# A nanobody against a GP-PDE domain-containing protein

The surface this nanobody covers on its target, a GP-PDE domain-containing protein, is a patch of hydrophobic strand residues bordered by loops rich in charged side chains.

Target sequence: MRFQKRLLVLCLAMSSFAFAQDNKVLRIAHRGAMGHVTENTVESVLKAVEMKSDAIEIDVFKVKDGALMVHHDDTLERLTNGKGNIEQYTQAELQALLVDGKYKMPTLEDIITAINRKAVLNIELKGANTAEGTYAIIQQFKQKGWTNADFIISSFKWDELEKIAALDPNLDIAVLTSKEPADAIEFAHKIKAVAINPYFKTLNEKNVSKIKQAKLKIYPYTANEEKDIQRLKDLKVDGIITNFPERI

Starting nanobody: QVQLVESGGGLVQAGGSLRLSCAASRRRVMINSMAWFRQAPGKEREFVAKIGIRGSETTYGDSVKGRFTISRDNAEYLVYLQMDSLKPEDTAVYYCAAGIVVSDSVRPSAFDYWGQGTQVTVSS

Numbering runs sequentially along each chain, without an antibody scheme. All structures and binding effects here come from computation rather than measurement.

At the outset, CDR1 sets M30 against target L26, A55, V120, I152 and Y219. CDR2 lays R54 beside target R117 and D150, while CDR3 runs past target K24, K52 and D54. Each design is built from, and compared with, the working design, the best one so far.

## CDR3 and the hydrophobic patch

Changing A to I at position 110 makes predicted binding much weaker. In CDR3, A110 hydrogen-bonds through its backbone to target K24, and the variant has no reliable pose. A branched side chain may be hard to fit in this arrangement.

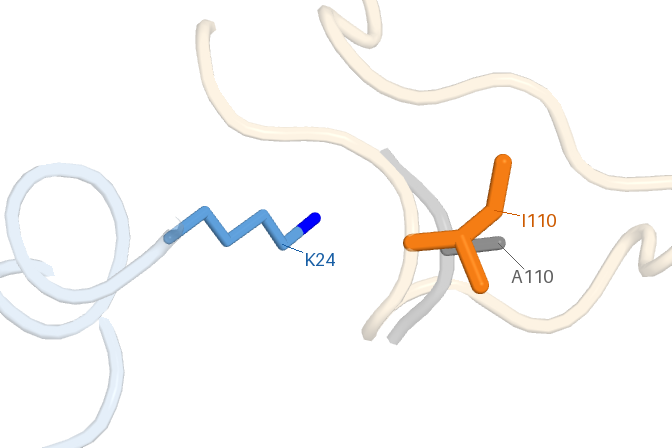
A to I at position 110 beside target K24, with the old side chain gray, the new one orange and target residues blue. Each close-up shows one of several predicted models, with close polar atoms joined by dashes; the discussion ignores those that don't recur across predictions.

With M to F at position 30, the modelled interface improves. The ring keeps methionine's contacts with target L26, A55, V120 and Y219, though not I152, and a rigid aromatic plausibly suits this nonpolar surface. The pose shifts, giving binder V102 a backbone hydrogen bond to target R27. This becomes the working design.

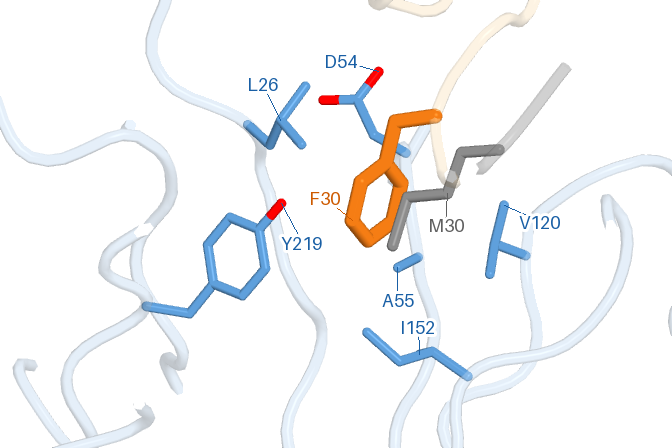
M to F at position 30, with target L26, A55, V120, I152 and Y219.

D to I at position 104 is predicted to be severely damaging. This CDR3 aspartate forms a salt bridge with target K52, which isoleucine cannot replace, and the model no longer places the binder with confidence.

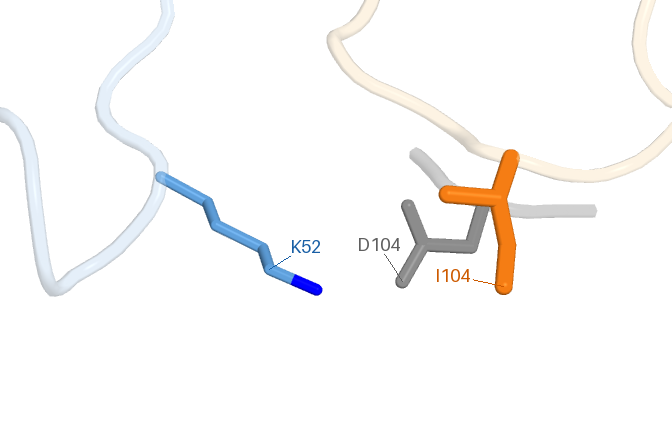
D to I at position 104, with target K52.

Repeating A to I at position 110, now alongside F30, makes the modelled interaction weaker. Alanine's backbone bond to target K24 again gives way to an uncertain pose, so F30 alone does not accommodate the isoleucine.

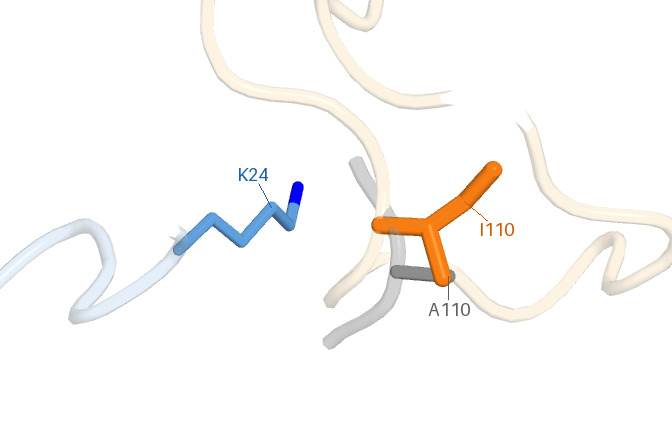
A to I at position 110, with target K24.

## Across the CDR loops

The next design combines R to G at position 28, G to W at position 55, V to I at position 102 and A to I at position 110. Predicted binding is much stronger, and all four are carried forward. In CDR2, where glycine had no stable contact, W55 lies against target V49, K52 and K118, its ring well suited to the lysines' aliphatic stems. Binder I102 keeps its backbone bonds to target R27 and D54 and adds packing against the latter. Binder I110 trades the bond to target K24 for contact with D22, while position 28 remains peripheral. The pose shifts, perhaps making room for I110, but no single substitution can take the credit.

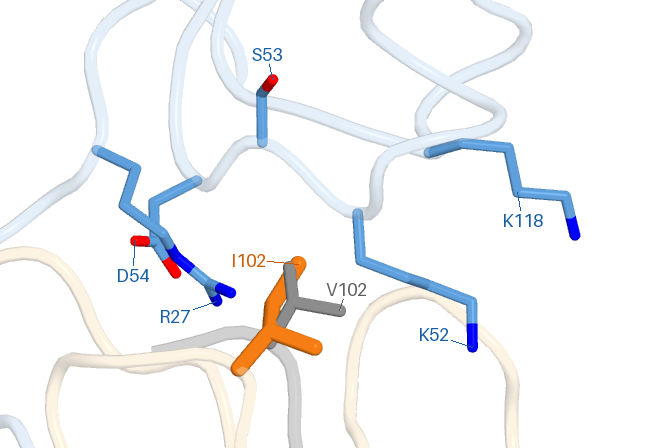
V to I at position 102, with target R27, K52 and D54.

Trimming V to A at position 101 is predicted to be deleterious. The CDR3 valine rests against target K24, L26 and D54, whereas alanine makes no lasting contact. Neighbouring binder I100 also leaves target L26, suggesting that valine's bulk helps seat the loop.

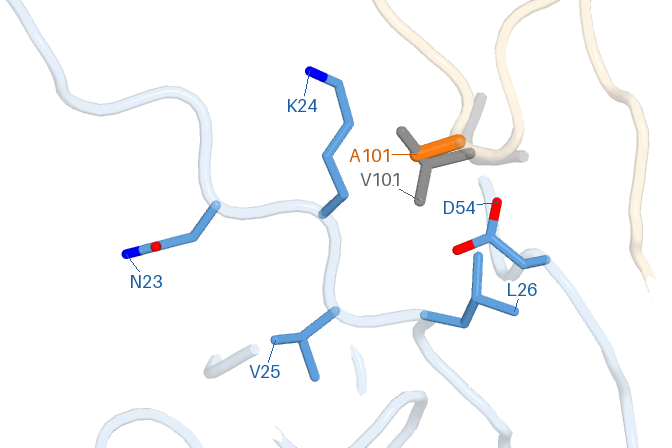
V to A at position 101, with target K24, L26 and D54.

Together, R to K at position 54, S to V at position 109, I to V at position 110 and D to E at position 112 are predicted to be neutral, and the working design stays. Binder K54 still touches target K118 but lacks arginine's salt bridge to D150. Binder V109 loses serine's bonds to target D22 and K24, and E112 touches that lysine without a salt bridge. New packing, including binder V110 against target N23 and K24, may compensate.

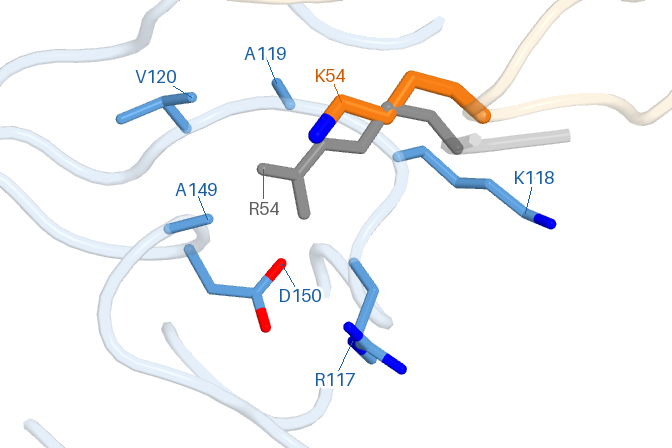
R to K at position 54, with target R117, K118, A149 and D150.

The modelled interface deteriorates sharply with G to L at position 28, R to H at position 54, S to T at position 109 and I to F at position 110. No dependable pose emerges. Histidine is probably too short and too weakly charged to replace the salt bridge to target D150, but the added bulk elsewhere could also be responsible.

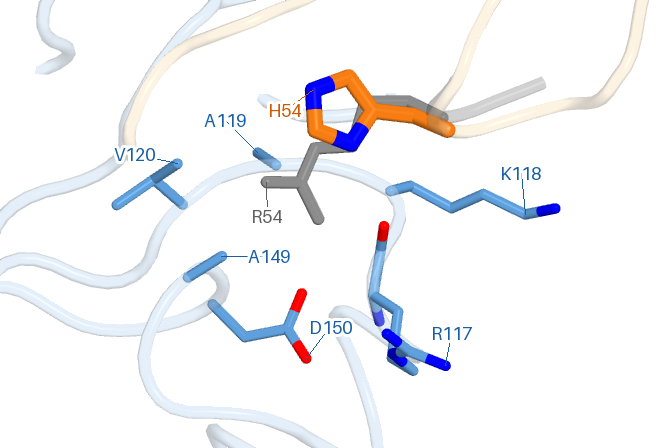
R to H at position 54, overlaid on the earlier pose, with target R117, K118 and D150.

## CDR1 and neighbouring CDR3 contacts

F to N at position 30 leaves predicted binding far weaker. Phenylalanine covers target L26, A55, V120 and I152, and with asparagine the pose becomes uncertain. A small polar amide is presumably a poor partner for these hydrocarbon side chains.

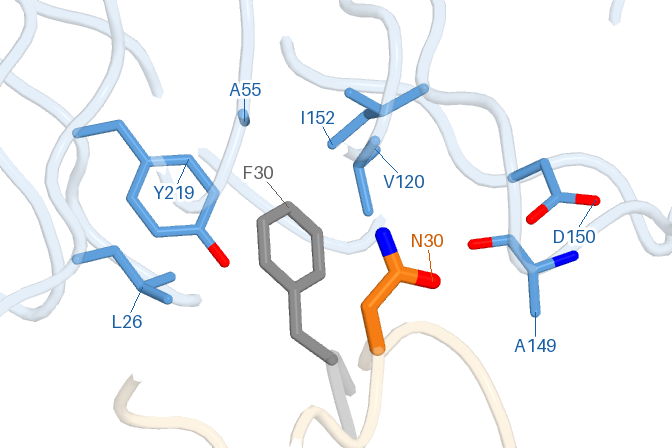
F to N at position 30, overlaid on the earlier pose, with target L26, A55, V120 and I152.

Combining R to E at position 26, G to D at position 28, F to W at position 30 and R to K at position 107 is predicted to be very damaging. The pose moves, and charge reversal at binder position 26 removes a salt bridge to target D172. Binder D28 only grazes the target, and K107 exchanges a hydrogen bond to target Q21 for contact with D22. Binder W30 still covers target L26, A55 and V120, so the loss cannot be pinned on tryptophan.

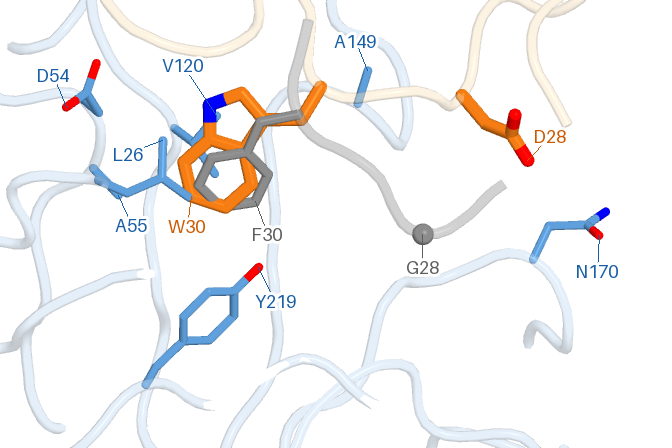
F to W at position 30 and G to D at position 28, with target L26, A55, V120 and A149.

I to L at position 102 is predicted to be tolerated, with no clear gain, and isoleucine stays. Leucine still meets target K52 but loses the backbone bonds to target R27 and D54. Binder R27 gains hydrogen bonds to the backbone of target L171 and K192, possibly offsetting that loss.

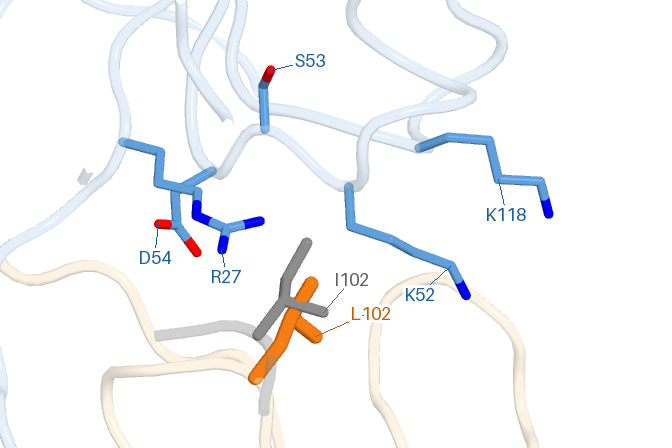
I to L at position 102, with target R27, K52 and D54.

The modelled interaction gets stronger with V to D at position 29. Valine only brushes target D172 and K217, whereas aspartate forms a salt bridge with the lysine, the likely source of the gain. Binder R27 also picks up a bond to the backbone of target K192. D29 joins the working design.

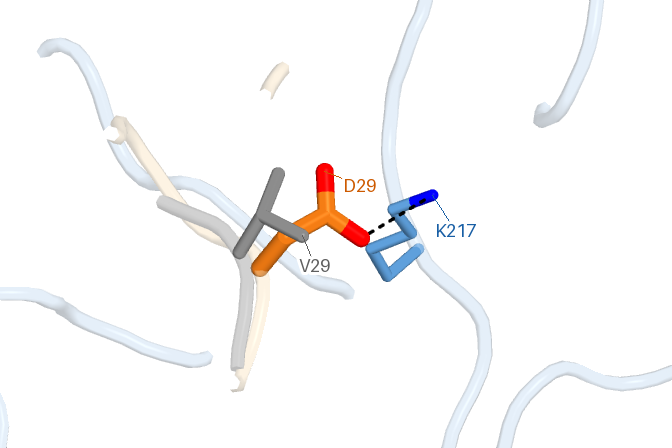
V to D at position 29, with target K217.

## CDR2 and the polar rim

On its own, R to K at position 54 makes predicted binding much weaker, with no convincing pose. Arginine hydrogen-bonds to the backbone of target R117, packs against K118 and A119, and pairs with D150. Lysine keeps the charge but may not bridge these partners as a guanidinium can. Its earlier tolerance apparently depends on the accompanying substitutions or the different background.

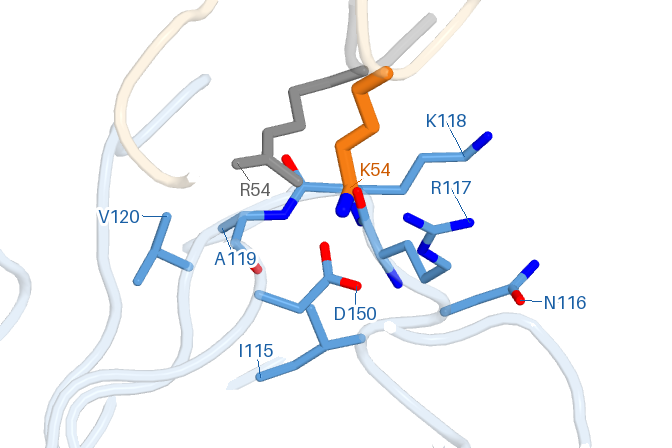
R to K at position 54, overlaid on the earlier pose, with target R117, K118, A119 and D150.

S to D at position 56 is predicted to be neutral and is not kept. Neither side chain at this CDR2 position engages the target persistently, so the new charge seems to find no partner.

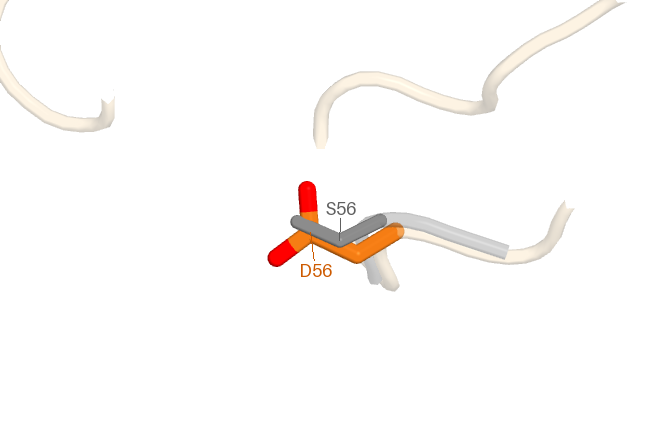
S to D at position 56, with no target residue close enough to be drawn.

R to E at position 27, V to I at position 101, S to W at position 105 and D to S at position 112 are together predicted to be strongly deleterious. The pose is unreliable, and blame cannot be divided. The substitutions remove the binder side chains that bond to target K192, D22 and K24, and enlarge the one against target L26.

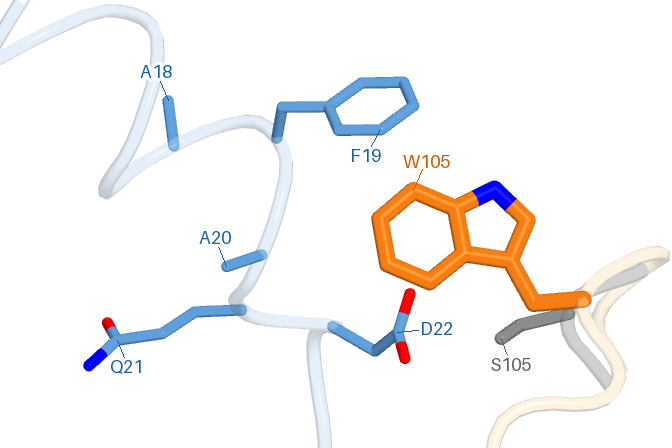
S to W at position 105, overlaid on the earlier pose, with target F19, A20, Q21 and D22.

Predicted binding is about the same after S to N at position 109, so serine remains. Asparagine keeps the backbone bond to target K24 but loses the hydrogen bond to D22, which therefore appears dispensable.

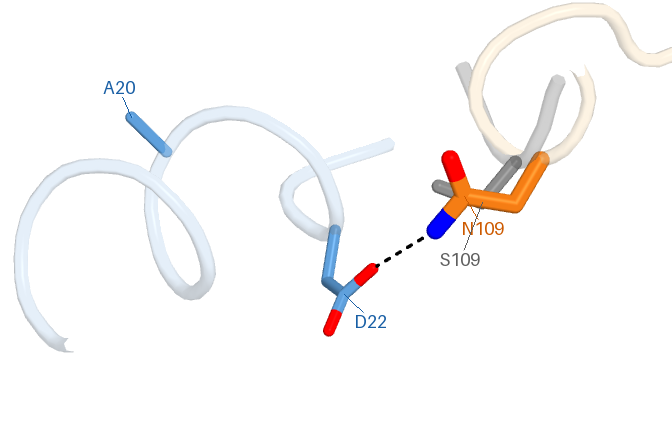
S to N at position 109, with target A20 and D22.

With R to W at position 54, the modelled interface deteriorates severely and no trustworthy pose remains. An indole cannot form arginine's salt bridge to target D150 and may fit poorly beside target K118 and A119.

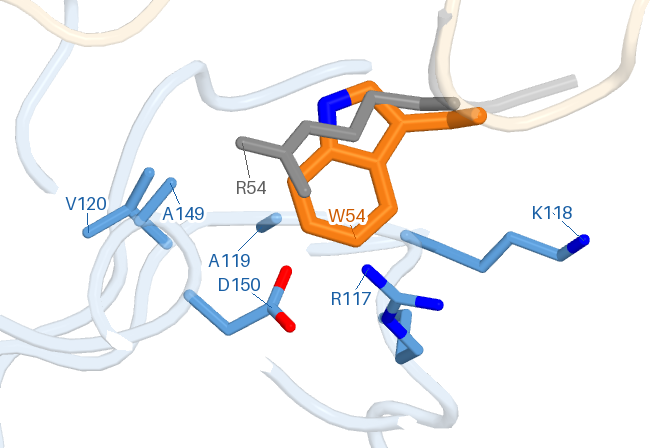
R to W at position 54, overlaid on the earlier pose, with target K118, A119 and D150.

## The whole interface

The best design carries G28, D29, F30, W55, I102 and I110. Its interface is confidently modelled, and its predicted binding is much stronger than at the start.

Final nanobody: QVQLVESGGGLVQAGGSLRLSCAASRRGDFINSMAWFRQAPGKEREFVAKIGIRWSETTYGDSVKGRFTISRDNAEYLVYLQMDSLKPEDTAVYYCAAGIVISDSVRPSIFDYWGQGTQVTVSS

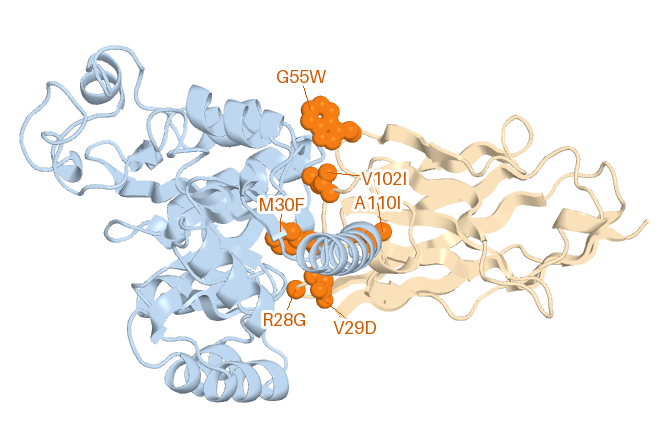
The final complex, with the target pale blue, the binder pale orange and side chains that differ from the start as orange spheres.

The predictions favor a hydrophobic centre, with phenylalanine at binder position 30 over target L26, A55 and V120, and valine at 101 against target K24 and L26. Around it they favor complementary charges: binder D29 facing target K217, R54 facing target D150, and probably R26 facing target D172. Binder W55 and I102 supply nonpolar bulk beside target K52, though their benefit, like that of G28 and I110, is seen only as a group. Binder positions 56 and 109 show some latitude.

The predictions argue against a small polar residue at binder position 30, shortening 101, replacing D104 with a hydrophobe, or giving up arginine at 54, even for lysine alone. Isoleucine at 110 is disfavored without its accompanying substitutions.